The target is a single-stranded DNA-binding protein from Bacillaceae.

Target sequence: MGDINRCIVSGRLVKNPTLYYIERNNEQVAVCQFSIASDRGHRKNPNYIDIVVWREYGESCANHLVAGQEVTVDGKIVTRFRIDNGKNIKITELHAEEVKFGQKPKNESK

Starting nanobody, numbered sequentially along the chain: QVQLVESGGGLVQAGGSLRLSCAASGSNSIFYSMGWYRQAPGKQRELVAAIKSDGSIKYADSVKGRFTLSRDNAKNTVYLQMNSLKPEDTAVYYCNVKGARDYWGQGTQVTVSS

Folding the sequences together gives this model.
């Protein structure tokens, strides 16, 4: 019986996604990473949330999404650590189970 | 929440043609595959044709040259043009869309008579 872990946030991509591949169990596994700027309200800095999307869904996200695209991400919070100059650095990522694009961009649209 | 609407099945004589369509409605979700599978009585469901998000298309060997998959991105719809139909093509044809989840249509019967 596991604990509840669900996170749904919306925002817009800061930069284009990155796509890279890792080997797991003799398979190439795609990893798509991007960050979103999630608005907290008037005159506040956004929350910046790091998103990870796995496998073929990740490839599709990397090919579909561009900087500035509004999205809603539904997934789970996952933490990991890395060592940086002898210190543990905690990394928190939202591992997406679903990514939906939001309203169409209004910029340059007629 | 994705809804799939299939059409175009039916009865046709060998050598004839049918065109199947499948529209994915209600989706601002990202997909990585859209296409068709089929299942004949007593057999396993098999891939017929699928188009990936990069535009590449895969066909089953048994249908290459006879079937053509196409996509209308504006309508989020895929079409399967089925030419030179054979009795062996008789099956229930299922629309399949892959994204966050696998989505399946209800199936449409295609029957090819001698």
């Amino acid at each position: 019986m596991g604990d509840i872990n669900r996170c749904i946030v919306s925002g817009r991509l800061v930069k284009n996604p990155t796509l890279y591949y890792i080997e797991r169990n003799n398979e190439q596994v795609a990893v798509c990473q991007f960050s979103i700027a999630s608005d907290r309200g008037h005159r506040k800095n956004p929350n910046y949330i790091d998103i990870v999307v796995w496998r073929e869904y990740g490839e599709s996200c990397a090919n579909h999404l561009v900087a500035g695209q509004e999205v809603t991400v539904d997934g789970k919070i996952v933490t990991r650590f890395r060592i940086d100059n002898g210190k543990n650095i905690k990394i928190t990522e939202l591992h997406a189970e679903e990514v939906k694009f939001g309203q169409k961009p209004k910029n340059e649209s007629k | 929440q994705v809804q799939l609407v299939e059409s175009g099945g039916g009865l046709v004589q060998a050598g004839g043609s049918l065109r199947l369509s499948c529209a994915a409605s209600g989706s601002n979700s990202i997909f990585y595959s859209m296409g068709w599978y089929r299942q004949a009585p007593g057999k396993q469901r098999e891939l017929v044709a699928a188009i990936k998000s990069d535009g590449s298309i895969k066909y089953a060997d048994s249908v290459k040259g006879r079937f053509t998959l196409s996509r209308d991105n504006a309508k989020n719809t895929v079409y399967l043009q089925m030419n030179s139909l054979k009795p062996e093509d008789t099956a229930v044809y299922y629309c399949n869309v892959k994204g966050a989840r696998d989505y399946w249509g209800q199936g449409t019967q295609v029957t090819v008579s001698s």

All structures and binding outcomes here come from computation, not experiment.

The first design changes binder asparagine 28 and serine 29, both in CDR1, to arginine. Its complex is likely looser than that of the starting nanobody, which remains the template, the best design so far. Asn28 lies against target Lys100 and Phe101 and hydrogen-bonds to the Phe101 backbone, while Ser29 hydrogen-bonds to target Glu98. The edited binder cannot be placed reliably. Long, positive side chains may fit poorly beside Lys100, though neither edit can be blamed alone.

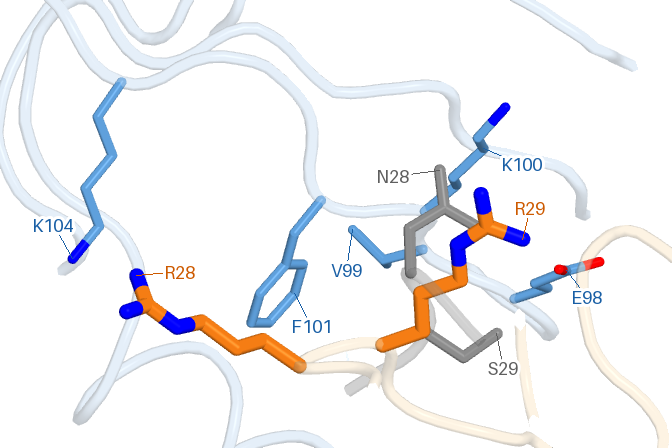
Asparagine 28 and serine 29 to arginine near target Glu98, Lys100 and Phe101, with old side chains gray, new ones orange and target residues blue. Dashes in these pictures mark polar contacts in a single prediction; the text counts only contacts that most of the models share.

Next, tyrosine 32 to isoleucine in CDR1 is predicted to boost binding, and this design becomes the template. Both side chains rest against target Glu56 and Tyr57, on a helix. The gain appears in CDR2, where binder Lys52 now forms a salt bridge with Glu56. Removing the large ring may give that charge pair room to meet.

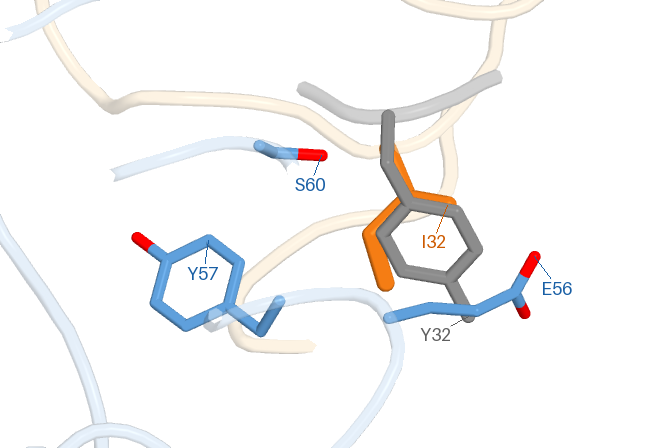
Tyrosine 32 to isoleucine, with target Glu56, Tyr57 and Ser60.

Asparagine 28 to tryptophan is classed by the prediction as affinity-reducing and is dropped. The backbone-to-backbone hydrogen bond with target Phe101 survives, but the side-chain bond to that backbone goes, as does the packing against Lys100 and Phe101. A compact amide seems to suit this strand better than a bulky ring.

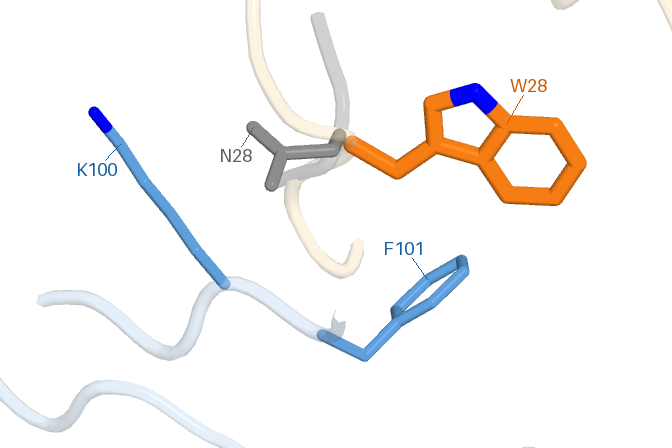
Asparagine 28 to tryptophan, with target Lys100 and Phe101.

Isoleucine 32 to valine, together with serine 53 to asparagine in CDR2, is likely detrimental to binding relative to the template. Val32 still meets target Glu56 and Tyr57. Ser53 hydrogen-bonds to target Ser60 in the template, whereas Asn53 only grazes it. The lost bond is a possible cause, but the edits are not tested separately.

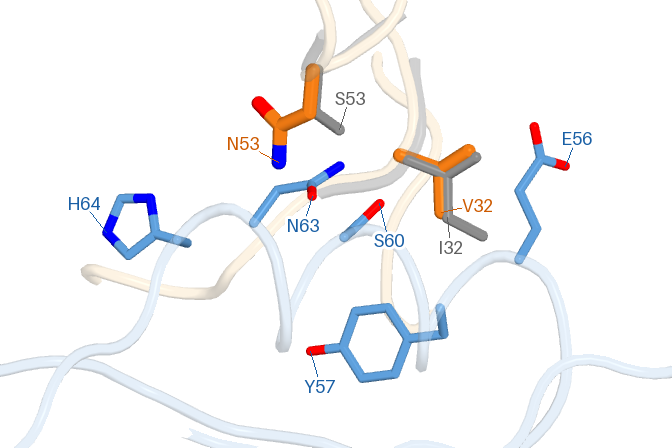
Isoleucine 32 to valine and serine 53 to asparagine, with target Glu56, Tyr57, Ser60, Asn63 and His64.

For isoleucine 32 to proline, the model reports greatly impaired binding. Ile32 sits against target Glu56 and Tyr57, but the proline design has no dependable docked structure. Proline restricts the backbone and lacks an amide hydrogen, so it may distort CDR1.

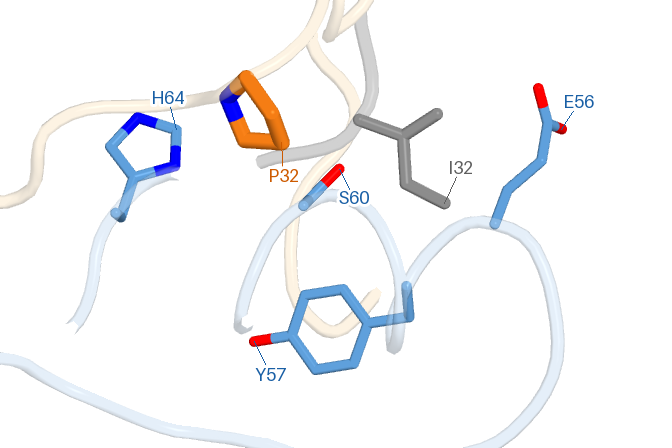
Isoleucine 32 to proline, laid onto the template's pose, with target Glu56, Tyr57, Ser60 and His64.

With glycine 99 to tyrosine and alanine 100 to leucine, both in CDR3, the complex is likely much looser than with the template. Gly99 only brushes target Tyr57, and Ala100 lies against target Glu98. The new binding position is uncertain. Enlarging both neighbours at once may crowd the space between the target's helix and strand.

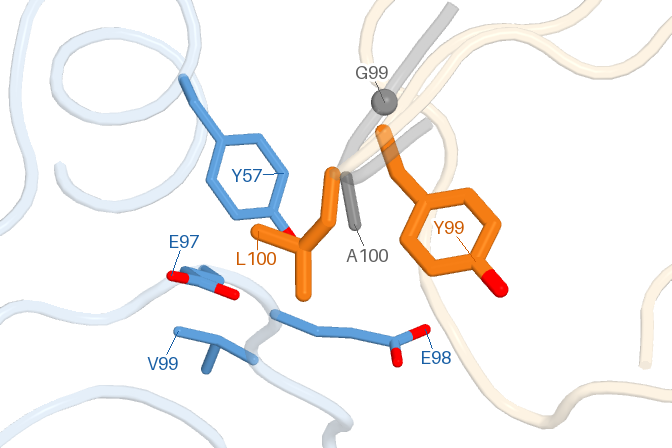
Glycine 99 to tyrosine and alanine 100 to leucine, laid onto the template's pose, with target Tyr57, Glu97, Glu98 and Val99.

In this binder, phenylalanine 31 to glycine is predicted to reduce binding sharply. Phe31 hydrogen-bonds to target Ser60 through its backbone, which glycine could also do, yet no reliable complex emerges. The contacts do not explain this; the ring may support the shape of CDR1, which glycine would make more flexible.

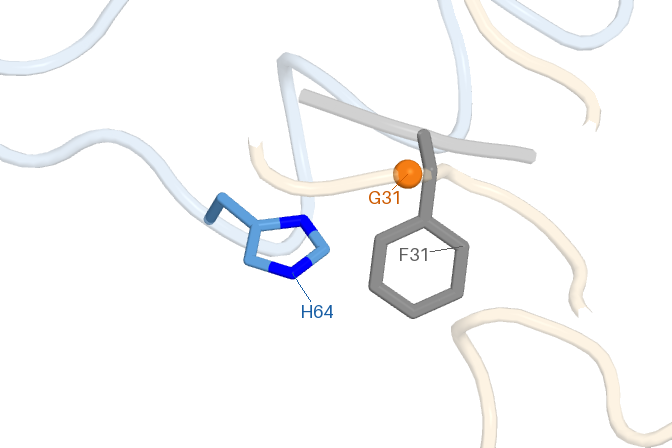
Phenylalanine 31 to glycine, laid onto the template's pose, with target His64.

Serine 53 to glycine receives a computed classification of strongly affinity-reducing. It removes the hydroxyl that bonds to target Ser60, and the model cannot settle on a placement. This template may rely on that bond, or glycine may loosen CDR2.

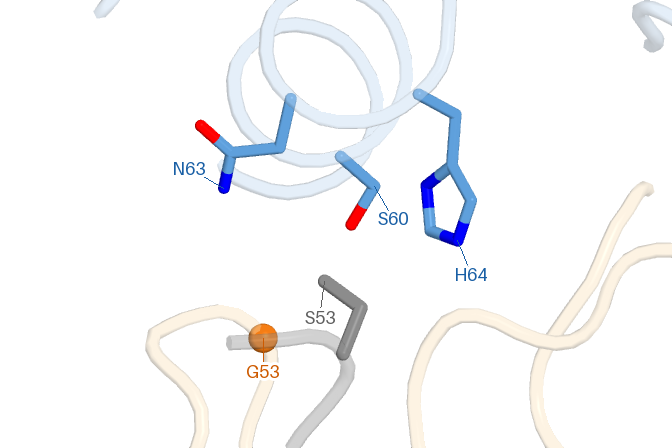
Serine 53 to glycine, laid onto the template's pose, with target Ser60, Asn63 and His64.

Isoleucine 30 to tyrosine in CDR1 is likely very detrimental to binding. Ile30 nestles among target Tyr57, Ser60, Cys61, His64, Leu65, Val99 and Phe101, with backbone hydrogen bonds to Tyr57 and Val99. The tyrosine design cannot be docked with confidence. This largely hydrophobic pocket between helix and strand probably lacks room for a long ring with a polar tip.

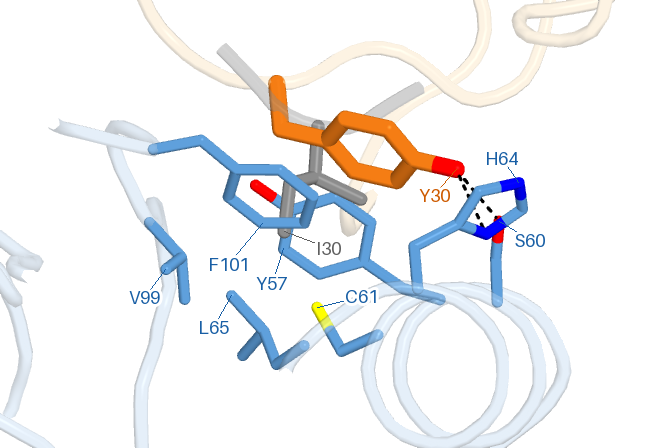
Isoleucine 30 to tyrosine, with target Tyr57, Ser60, Cys61, His64, Leu65, Val99 and Phe101.

For serine 53 to glutamate with alanine 100 to leucine, the model gives severely impaired binding. The template's contacts here, Ser53 with target Ser60 and Ala100 with target Glu98, give way to an uncertain complex. Glu53 could be repelled by target Glu56 and Glu59, and Leu100 could be too large. Both designs carrying Leu100 fare poorly, but neither isolates it.

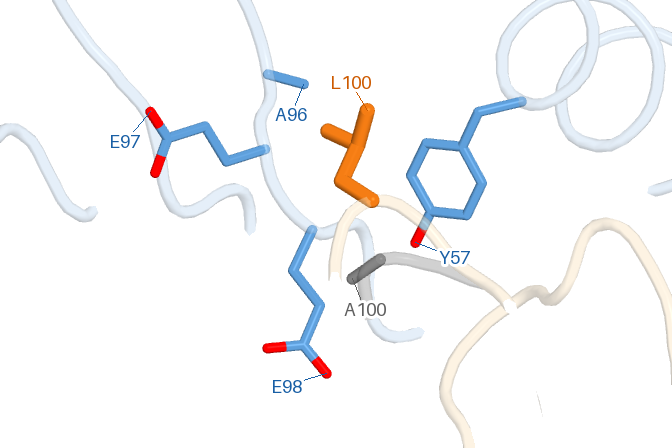
Alanine 100 to leucine, with target Tyr57, Ala96, Glu97 and Glu98.

The binder bearing glycine 99 to leucine likely forms a tighter complex, and it becomes the template, carrying Ile32 and Leu99. Where glycine hardly reaches target Tyr57, leucine presses against both Tyr57 and Glu98. Elsewhere, binder Phe31 and Ser53 lose their hydrogen bonds to target Ser60, and the salt bridge from binder Lys52 to Glu56 opens. Filling the gap beside Tyr57 with a hydrophobic side chain appears to outweigh those losses.

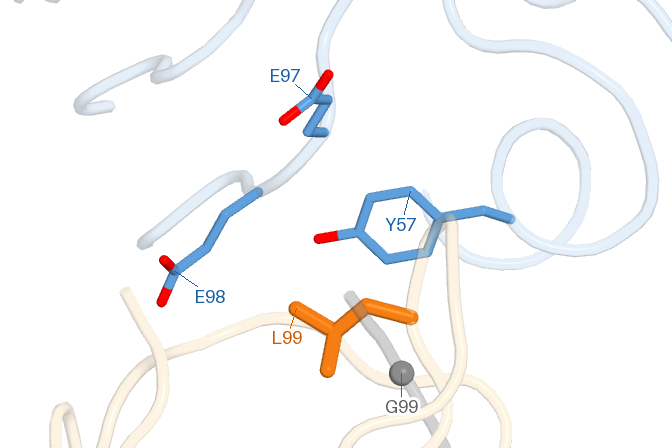
Glycine 99 to leucine, with target Tyr57, Glu97 and Glu98.

Serine 53 to tyrosine is predicted to leave binding about the same, so the template stays. Ser53 now only skims target His64, while Tyr53 lies along Glu59, Ser60 and Asn63 on the helix. The bond from binder Phe31 to Ser60 and the Lys52 salt bridge return, but binder Ala100 loses contact with target Tyr57. These gains and losses may roughly cancel.

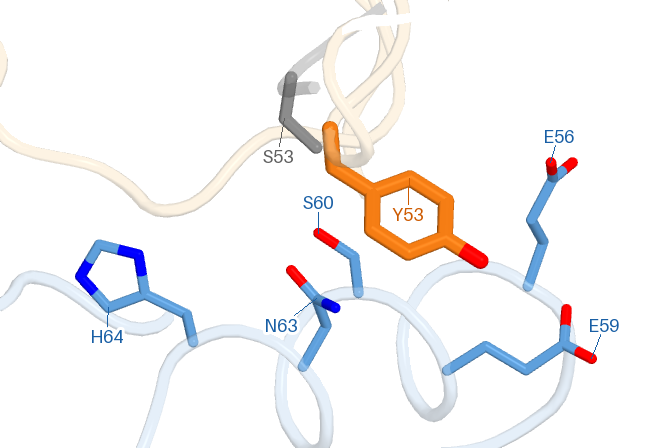
Serine 53 to tyrosine, with target Glu56, Glu59, Ser60, Asn63 and His64.

Leucine 99 to phenylalanine falls in the affinity-reducing class of predictions. Phe99 keeps the contact with target Tyr57 but loses the one with Glu98. A flat, rigid ring seems less able than branched leucine to meet both surfaces.

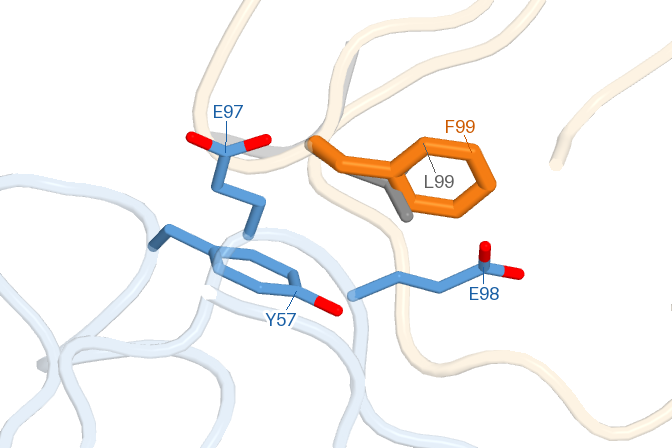
Leucine 99 to phenylalanine, with target Tyr57, Glu97 and Glu98.

Serine 29 to glycine is likely, relative to the template, highly detrimental to binding. Ser29 both touches and hydrogen-bonds to target Glu98, and the glycine design has no trustworthy placement. A small hydroxyl is a good partner for a carboxylate, and it may also steady the loop next to binder Ile30.

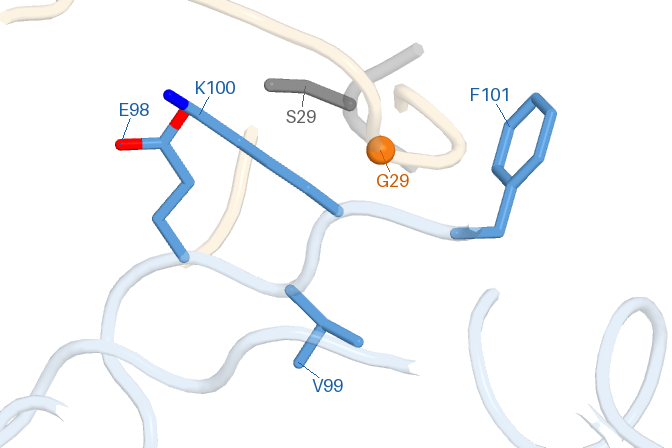
Serine 29 to glycine, laid onto the template's pose, with target Glu98, Val99, Lys100 and Phe101.

The model's result for isoleucine 32 to asparagine is much weaker binding. Ile32 rests against target Glu56 and Tyr57, whereas Asn32 leaves the complex poorly defined. The amide may be partly buried there without suitable hydrogen-bond partners, but no contacts are available to confirm this.

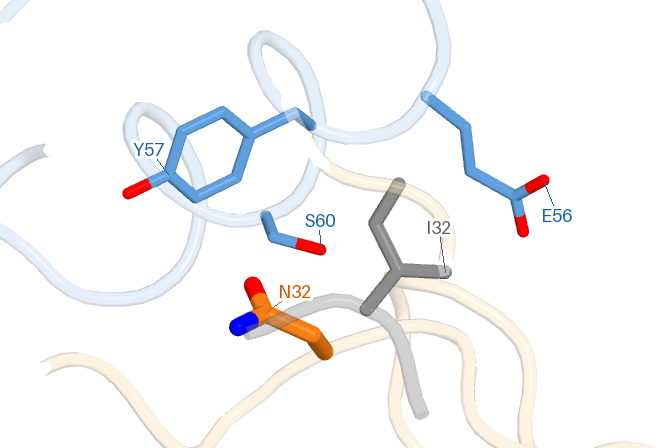
Isoleucine 32 to asparagine, with target Glu56, Tyr57 and Ser60.

With leucine 99 to tryptophan, the complex is likely far looser than with the template. Leucine's fit against target Tyr57 and Glu98 is replaced by an unreliable docking. Taken with the phenylalanine design, this suggests a space that suits a medium aliphatic side chain and accommodates rings less well as they grow.

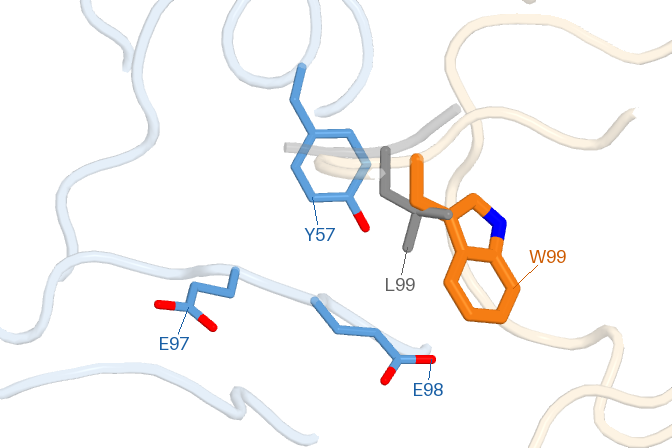
Leucine 99 to tryptophan, with target Tyr57, Glu97 and Glu98.

Asparagine 28 to aspartate plus leucine 99 to proline is expected to reduce binding greatly. The binder cannot be positioned with confidence. Aspartate lacks the amide with which Asn28 can donate a hydrogen bond to the target Phe101 backbone. Proline may bend CDR3 and give up leucine's reach to target Tyr57 and Glu98. Either edit could be responsible.

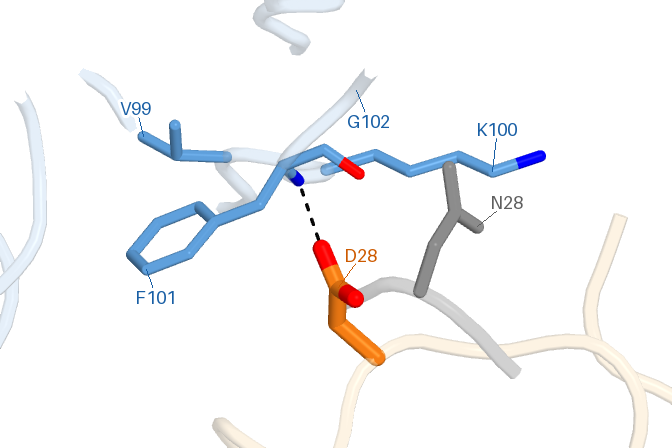
Asparagine 28 to aspartate, with target Val99, Lys100, Phe101 and Gly102.

The predicted class for alanine 100 to histidine is affinity-reducing. In this template Ala100 sits against target Tyr57 and Glu97, while His100 makes only glancing contact with Glu97 and Glu98. Binder Lys52 regains its salt bridge and Ser53 again touches and bonds to target Ser60, but this does not compensate. The larger ring may keep CDR3 from seating closely.

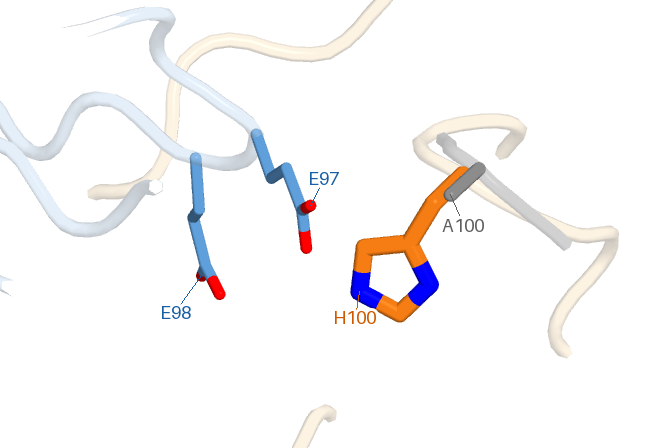
Alanine 100 to histidine, with the template laid onto the new pose, beside target Glu97 and Glu98.

Isoleucine 32 to serine with serine 53 to tyrosine is likely beneficial for binding, and both edits are kept. Ser32 preserves the contacts with target Glu56 and Tyr57. Tyr53 trades serine's faint touch on His64 for contact with target Glu56, Glu59, Ser60 and Asn63. As with Tyr53 alone, the Phe31 hydrogen bond and Lys52 salt bridge return, and Ala100 leaves Tyr57. Since Tyr53 alone is about neutral, Ser32 makes the difference in this setting, perhaps by leaving room for the ring to reach Glu56. Ser32 is not tested without Tyr53.

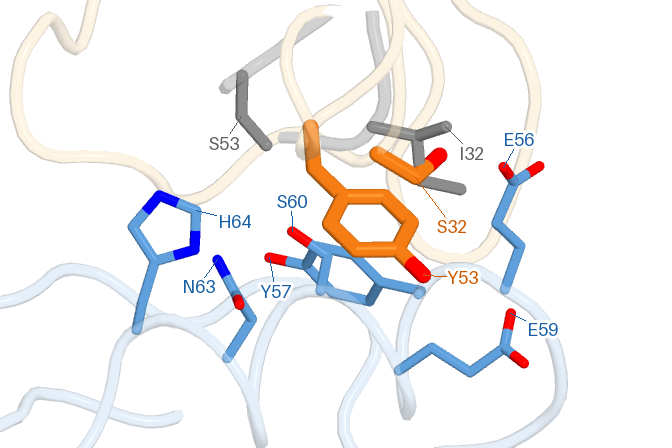
Isoleucine 32 to serine and serine 53 to tyrosine, with target Glu56, Tyr57, Glu59, Ser60, Asn63 and His64.

This design is the best overall, with a confidently modelled interface and far better predicted binding than the starting nanobody. It carries tyrosine 32 to serine, serine 53 to tyrosine and glycine 99 to leucine.

Final sequence: QVQLVESGGGLVQAGGSLRLSCAASGSNSIFSSMGWYRQAPGKQRELVAAIKYDGSIKYADSVKGRFTLSRDNAKNTVYLQMNSLKPEDTAVYYCNVKLARDYWGQGTQVTVSS

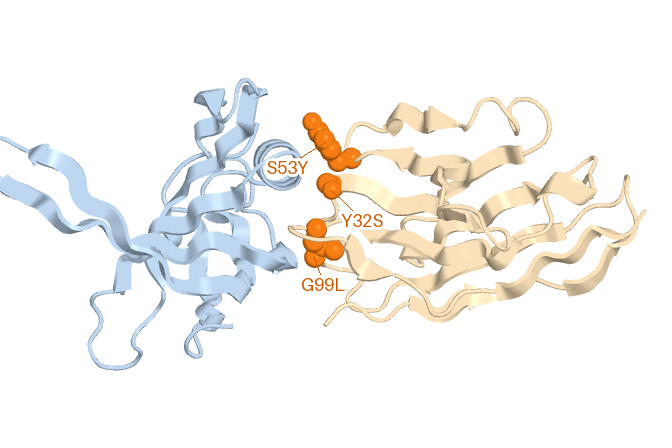
The whole final complex, with the target pale blue, the binder pale orange and side chains that differ from the start as orange spheres.

Against this target, the predictions favor a binder that spans the helical surface from Glu56 to His64 and the neighbouring strand from Glu97 to Phe101. CDR1 supplies the core. Binder Ile30 fills the hydrophobic pocket, Asn28 offers a compact amide to the target Phe101 backbone, and Ser29 offers a hydroxyl to target Glu98. Phe31 is worth keeping, possibly for loop shape.

Along the helix, the predictions favor a small serine at binder position 32 paired with tyrosine at 53, with Lys52 bridging to target Glu56. Isoleucine also serves at 32, so the choice appears to depend on shape and neighbours more than on hydrophobicity alone. In CDR3, they favor leucine at 99 against target Tyr57 and Glu98, and a small alanine at 100. Binder Arg101 forms a salt bridge with target Glu97 but also lies near the like-charged target Arg6; it is never edited.

The predictions disfavor the aromatic replacements tried at binder positions 28, 30, 99 and 100, glycine at 29, 31 or 53, and proline or asparagine at 32. Designs adding charge at 28, 29 or 53 also fare worse, though always with a second edit present.